Q: The target is a CENP-V/GFA domain-containing protein from Alphaproteobacteria.

Target sequence: MLTGSCLCGAVAYEVDAEPAPFVHCHCQTCRKTHGSAFSSVMPVPRAAFRWVRGNELLAAFESSPGKFRRFCTRCGSHIMAERIAQPNVLLRMGCLDTPIAGPARAHIWRSDAASWYDPKDATPELPEAAASPPPAR

Starting nanobody, numbered sequentially: EVQLVESGGGLVQPGGSLRLSCTASGMISSRSIMGWYRQAPGNQRELAATILSNGSLVYADSVKGRFTISRDKNTVYLQMNSLKPEDTAVYYCHLADIGRGGRLDSYWGQGTQVTVSS

Predicted structure:
């Protein structure tokens, strides 16, 4: 069971699934959405995800056709994104309250990376998205 | 308030065809997303086909090449050809739209039964 919430606590969710492999996405959309060098993203099954409070405070921004980025209108926290036609949703891991073991599987979209940030970890770097990350060793 | 009215379901033999239609009554944006989901007994509701806000078409792998989705304004159609017993399900029209408050509104039809039996 994973749990997460926005900064002000008004919006919260639960995920009835085990943690999945996750990535750090450096694409320009993620950087601008979060005001940050990257967004940490964990895919989870849509069927396992449920909002537990604050539905009335959730807005959506359609950043590309059929992809909606959901955020709290009270505090601005971006919580998850979803593609309407996909069976998973994409957690913005900064809102997780459940501890998650690292490291990420990859830094993806490094071709879009901010000029002022270069990670010094051993996590693999990809110029664009990967179909699936390699398993942990 | 948006309402979705579905029609066109029924009973057909394997290899047959059906055409579903769904009309949204009420105000919807030009960027609304309309599509079809289906639910067989004991299963979760799953995507069959949808038309995205830019007109792009998305099909489930299980129906690709056999089903064709199209849209004219507030009405979405699903042409289902080469029907198989595995296509037996209740088919639900779905509408997703961003409302005035910036919320993602989601509407579902009541469902129409499609039965493919030999």
């Amino acid at each position: 069971m994973l749990t997460g919430s926005c900064l002000c606590g008004a919006v919260a969710y639960e995920v009835d699934a085990e943690p999945a492999p996750f990535v750090h996405c450096h694409c320009q959309t993620c950087r601008k959405t979060h005001g940050s060098a990257f967004s940490s993203v964990m895919p989870v099954p849509r069927a396992a995800f449920r909002w537990v409070r604050g539905n009335e405070l959730l807005a959506a921004f359609e950043s590309s056709p059929g992809k909606f980025r959901r955020f709290c209108t009270r505090c601005g926290s971006h919580i998850m994104a979803e593609r309407i036609a996909q069976p998973n949703v994409l957690l913005r891991m900064g809102c997780l309250d459940t501890p998650i073991a690292g490291p990420a599987r990859a830094h993806i979209w490094r071709s879009d990376a901010a000029s002022w940030y270069d990670p010094k970890d051993a996590t693999p770097e990809l110029p664009e998205a990967a179909a699936s990350p390699p398993p942990a060793r | 308030e948006v309402q979705l009215v579905e029609s066109g379901g029924g009973l057909v033999q394997p290899g047959g065809s059906l055409r579903l239609s769904c009309t949204a009554s009420g105000m919807i944006s030009s960027r609304s997303i309309m599509g079809w989901y289906r639910q067989a007994p004991g299963n979760q509701r799953e995507l069959a086909a949808t038309i995205l806000s830019n007109g792009s078409l998305v099909y489930a792998d299980s129906v690709k090449g056999r089903f064709t989705i199209s849209r004219d304004k507030n009405t979405v159609y699903l042409q289902m050809n080469s029907l198989k017993p595995e296509d037996t399900a209740v088919y639900y029209c779905h509408l997703a739209d961003i409302g005035r408050g910036g919320r993602l509104d989601s509407y579902w039809g009541q469902g129409t039964q499609v039965t493919v039996s030999s």

A: All structures and binding effects described here are computed, not measured.

Q: What does S53G+L104N do to the nanobody?

A: It brings a large predicted loss, with no reliable binding pose. Ser53 in CDR2 hydrogen-bonds to target Glu62, and Leu104 in CDR3 packs against target Phe68 and Arg70. Glycine lacks the hydroxyl and asparagine is polar, so either could be responsible.

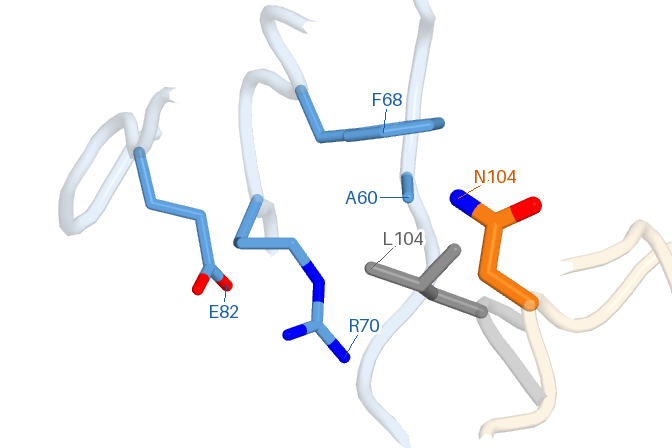
L104N overlaid on the starting pose near target Phe68 and Arg70, with old side chains gray, new ones orange and target residues blue. Dashes in these pictures mark polar contacts in a single prediction; the text counts only contacts that most of the models share.

Q: And R31Y+S53T?

A: The predicted effect is strongly negative, leaving the pose uncertain. Tyrosine cannot replace the salt bridge from Arg31 in CDR1 to target Glu62. Threonine keeps a hydroxyl, but its methyl may hinder bonding to that same glutamate.

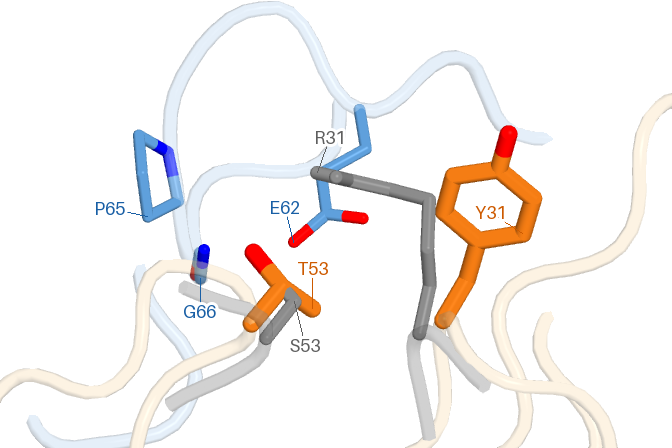
R31Y+S53T overlaid on the starting pose near target Glu62 and Pro65.

Q: How does N54M+G102I fare?

A: It is predicted to bind far more weakly, without a dependable pose. Asn54 rests on target Pro65, while Gly102 makes a backbone-to-backbone hydrogen bond with target Ala60. Isoleucine, branched next to its backbone, might disturb that pairing, though methionine could also contribute.

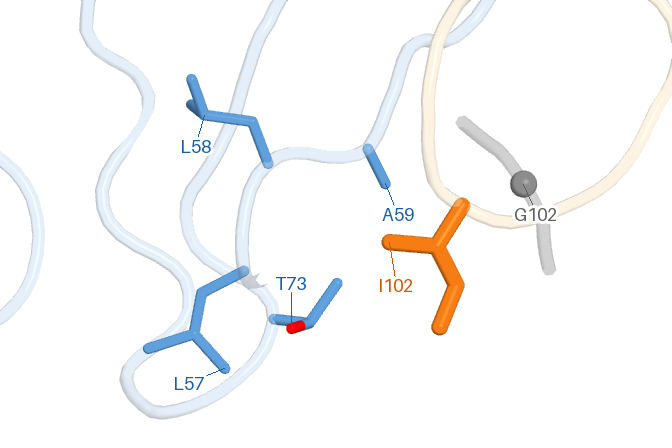
G102I overlaid on the starting pose near target Leu58 and Ala59.

Q: What about T50I+G102L?

A: This design is predicted to bind more tightly and becomes the current lead. Thr50 in CDR2 only grazes target Ala85, whereas Ile50 packs against target Ile84. Leu102 keeps the backbone bond and adds packing on target Ala59. Both plausibly bury more nonpolar surface, and their contributions cannot be separated.

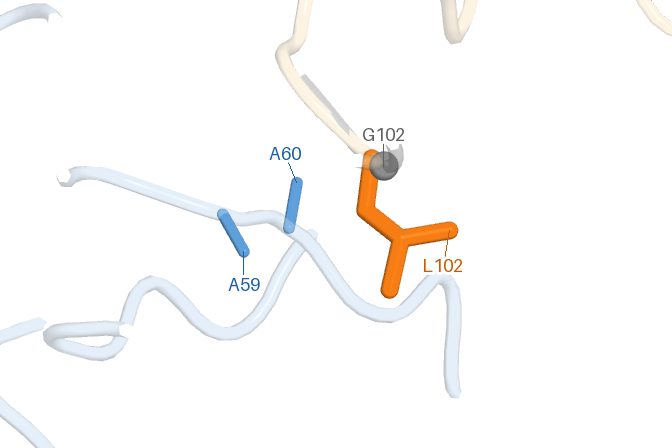
G102L beside target Ala59 and Ala60.

Q: What happens with I33L+L52R?

A: A large predicted loss follows, and no trustworthy pose emerges. Ile33 in CDR1 sits against target Phe68 and Ile84, and Leu52 against target Pro65. Leucine reshapes one hydrophobic contact, while arginine brings charge to the other, probably a poor match for proline's ring.

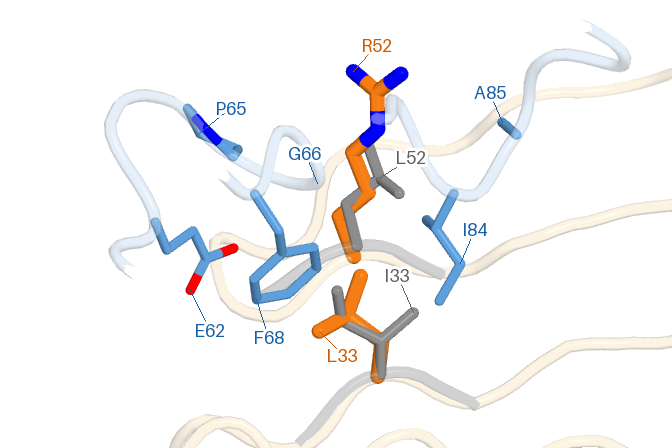
I33L+L52R overlaid on the lead's pose near target Pro65, Phe68 and Ile84.

Q: And S53N+G101S?

A: The pair is predicted to be harmful. Asn53 still hydrogen-bonds to target Glu62, and Ser101 gives up only glycine's glancing contact with target Ala59. These contacts do little to explain the result.

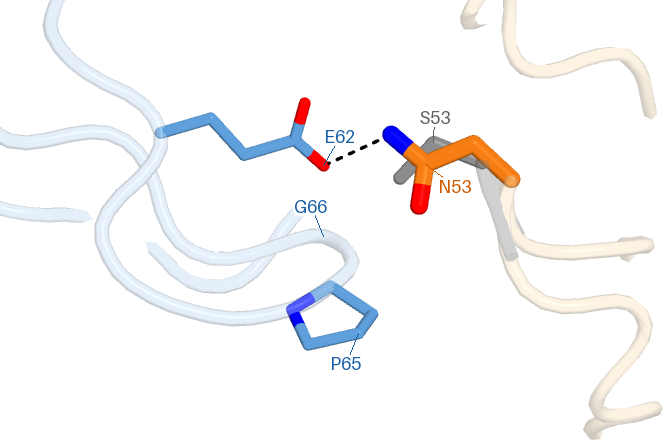
S53N near target Glu62, Pro65 and Gly66.

Q: What if the pairing is S53N+V58R?

A: The predicted loss is large, with no settled pose. The binder's Val58 only brushes target Ala85. Since Asn53 can keep the bond to target Glu62 in the previous design, suspicion falls on arginine's bulk and charge, though this is an inference.

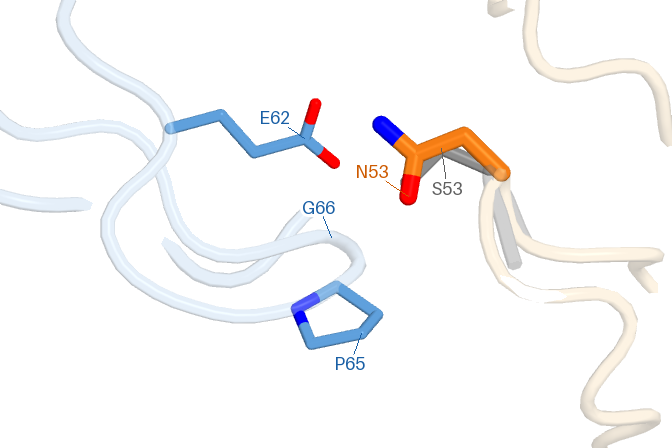
S53N overlaid on the lead's pose near target Glu62 and Pro65.

Q: How about I98V+L104I?

A: Binding is predicted to be much weaker, and the pose is unresolved. Ile98 in CDR3 packs on target Ala60 and Phe68, and Leu104 shares that phenylalanine. Valine is shorter and isoleucine branches earlier than leucine, suggesting that hydrophobicity alone is insufficient here.

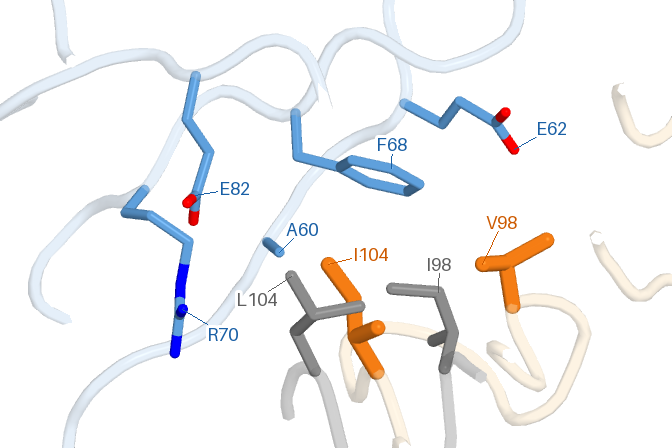
I98V+L104I near target Ala60, Phe68 and Arg70.

Q: What comes of S32A+D97Q?

A: It gives a predicted gain and becomes the current lead, retaining T50I+G102L. Neither position touches the target steadily, before or after. Elsewhere, the binder's Arg103 gains packing on target Glu56 and a hydrogen bond to its backbone, while Ile50 loses its packing on target Ile84. The substitutions may act indirectly, through loop shape or removal of a negative charge.

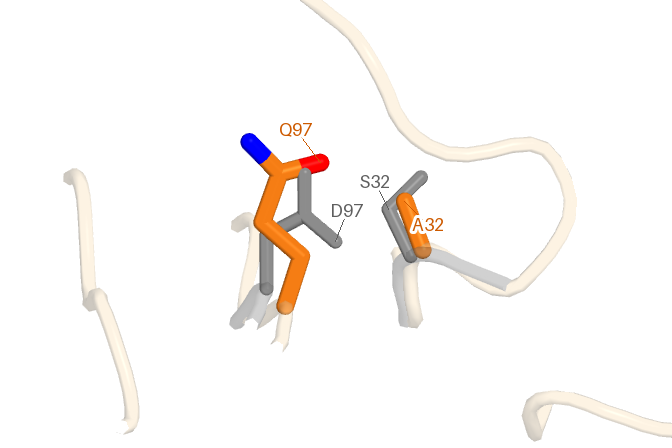
S32A+D97Q, with no target residue close enough to draw.

Q: And S53Y+L102F?

A: The predicted effect is negative. Tyr53 packs on target Glu62 and Pro65 but loses serine's hydrogen bond. Phe102 keeps the backbone bond without packing on target Ala59. The binder's Tyr37 and His94 also lose hold of target Ile84, so the rings may shift the interface.

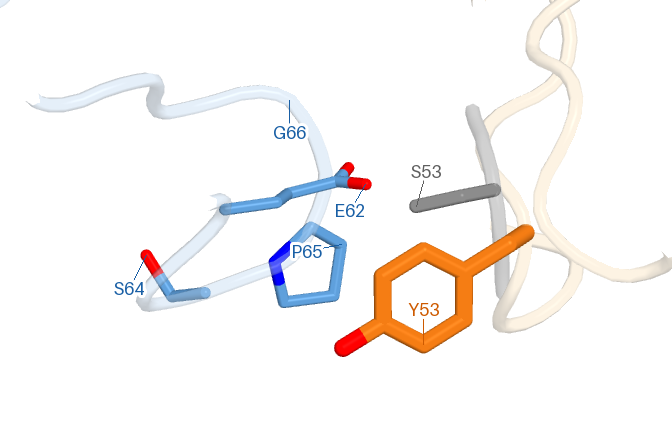
S53Y near target Glu62, Ser64 and Pro65.

Q: What does N54D+I98L do?

A: It is predicted to be harmless, but with no gain the current lead stays. Asp54 still rests on target Pro65, and Leu98 on target Ala60 and Phe68, perhaps because both preserve side-chain size. The binder's Val58 gains packing on target Ala85 as Leu102 loses it on target Ala59.

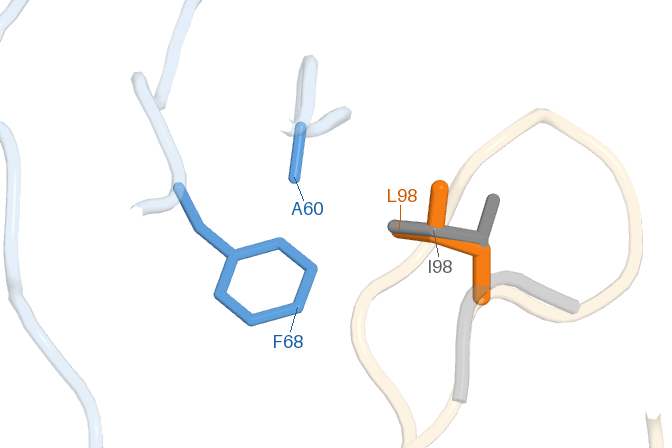
I98L beside target Ala60 and Phe68.

Q: How does I33L+L104R turn out?

A: It is predicted to be very harmful, yielding no credible pose. Both original side chains pack on target Phe68. Arginine at 104 would bring positive charge near target Arg70, though I33L, shared with an earlier large predicted loss, could also be responsible.

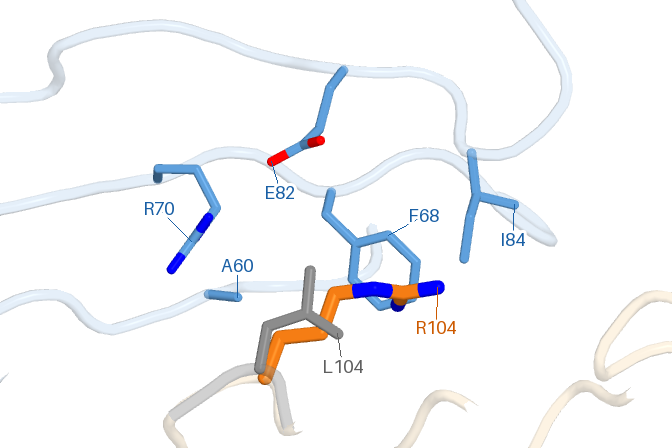
L104R overlaid on the lead's pose near target Phe68, Arg70 and Glu82.

Q: And I33K+A96W?

A: The predicted loss is again large, with the pose in doubt. Lysine puts a charge where Ile33 meets target Phe68 and Ile84. Ala96 in CDR3 only skims that same isoleucine, but there may be too little room for tryptophan.

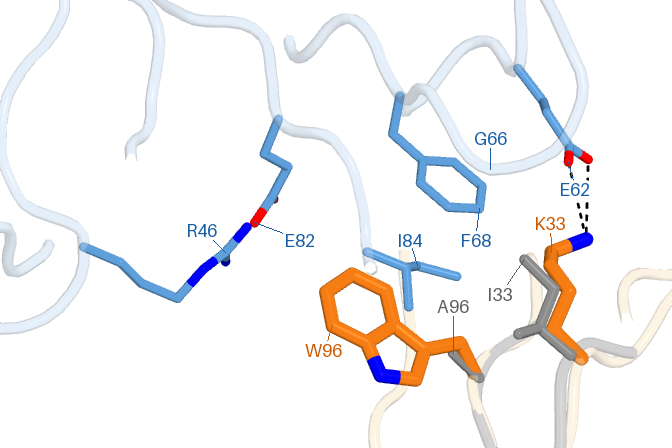
I33K+A96W near target Phe68, Glu82 and Ile84.

Q: What about S53G+L102Y?

A: This design is predicted to bind more weakly. Gly53 loses the hydrogen bond to target Glu62. Tyr102, like phenylalanine, keeps the backbone bond but not the packing on target Ala59. New packing between the binder's Ile50 and target Ala85 apparently does not compensate.

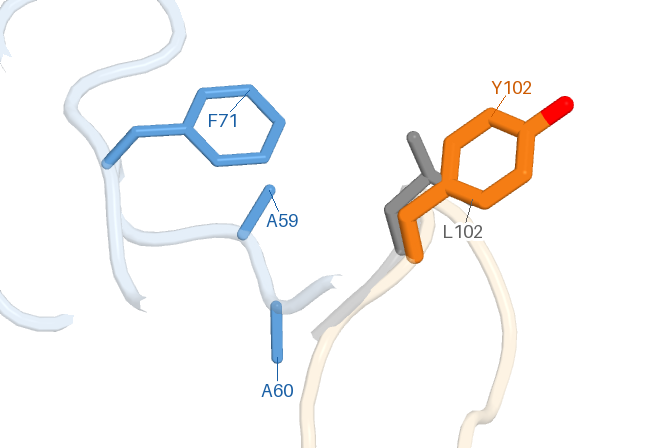
L102Y near target Ala59, Ala60 and Phe71.

Q: What follows from R31Y+R103A?

A: The predicted effect is strongly negative, and no clear pose remains. In the current lead, Arg31 hardly reaches target Glu62, whereas Arg103 packs on target Glu56 and bonds to its backbone. Alanine lacks that reach, making it a plausible cause, although R31Y also appears in an earlier large predicted loss.

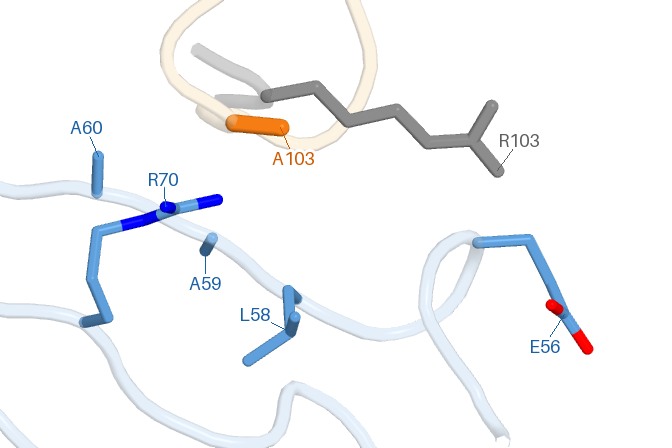
R103A overlaid on the lead's pose near target Glu56 and Leu58.

Q: And L52F+L102I?

A: Much weaker binding is predicted, without a convincing pose. Phenylalanine may be too bulky where Leu52 meets target Pro65. Isoleucine may disturb Leu102's fit against target Ala59 and Ala60; both designs containing it fare poorly, but neither isolates it.

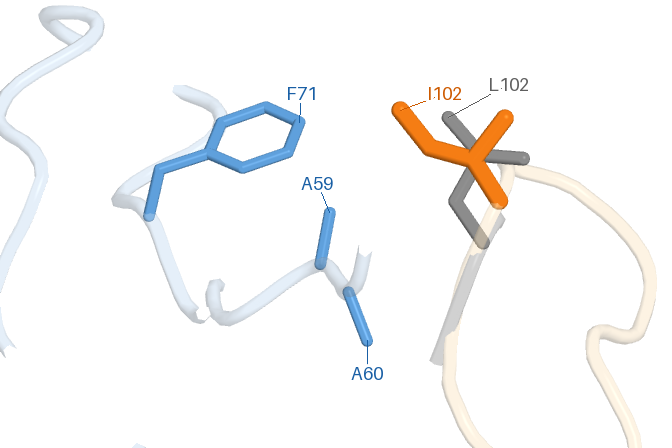
L102I near target Ala59, Ala60 and Phe71.

Q: How does N54I+H94M do?

A: It brings a large predicted loss and an unreliable pose. Asn54 lies against target Pro65, and His94 against target Ile84. Making both more hydrophobic may sacrifice the fit of a small polar group or a flat ring.

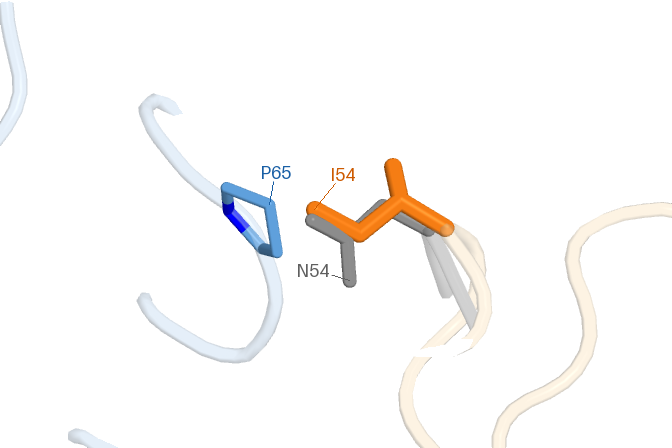
N54I overlaid on the lead's pose near target Pro65.

Q: Which design is best overall?

A: The one carrying S32A+T50I+D97Q+G102L, with a large predicted gain over the start and moderate confidence in its modelled interface.

Final sequence: EVQLVESGGGLVQPGGSLRLSCTASGMISSRAIMGWYRQAPGNQRELAAIILSNGSLVYADSVKGRFTISRDKNTVYLQMNSLKPEDTAVYYCHLAQIGRGLRLDSYWGQGTQVTVSS

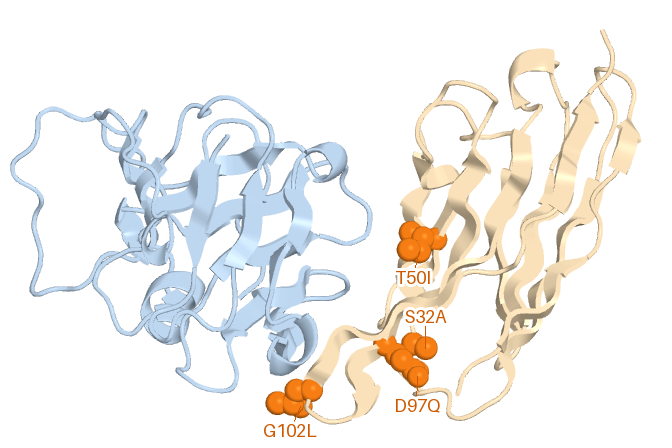
The final complex, with the target pale blue, the binder pale orange and side chains that differ from the start as orange spheres.

Q: What does this target want from a binder?

A: The predictions favor closely fitting aliphatic side chains around target Phe68: Ile33, Leu104, and isoleucine or leucine at 98. Along the target's Ala59 and Ala60, they favor Leu102 with its backbone hydrogen bond, followed by Arg103 reaching target Glu56.

In CDR2, they favor Ser53 bonding to target Glu62, with Leu52 and asparagine or aspartate at 54 against target Pro65. The binder's Tyr37, His94 and Leu47 hold the target's Ile84 and Ala85 loop. Ile50, Ala32 and Gln97 are worth keeping, although their roles are less clear.

The predictions discourage replacing Ser53, putting charged or polar groups at 33, 52 or 104, using isoleucine or aromatics at 102, and adding bulk at 52, 58 or 96. Because every substitution comes paired with another, these preferences for individual positions remain inferences.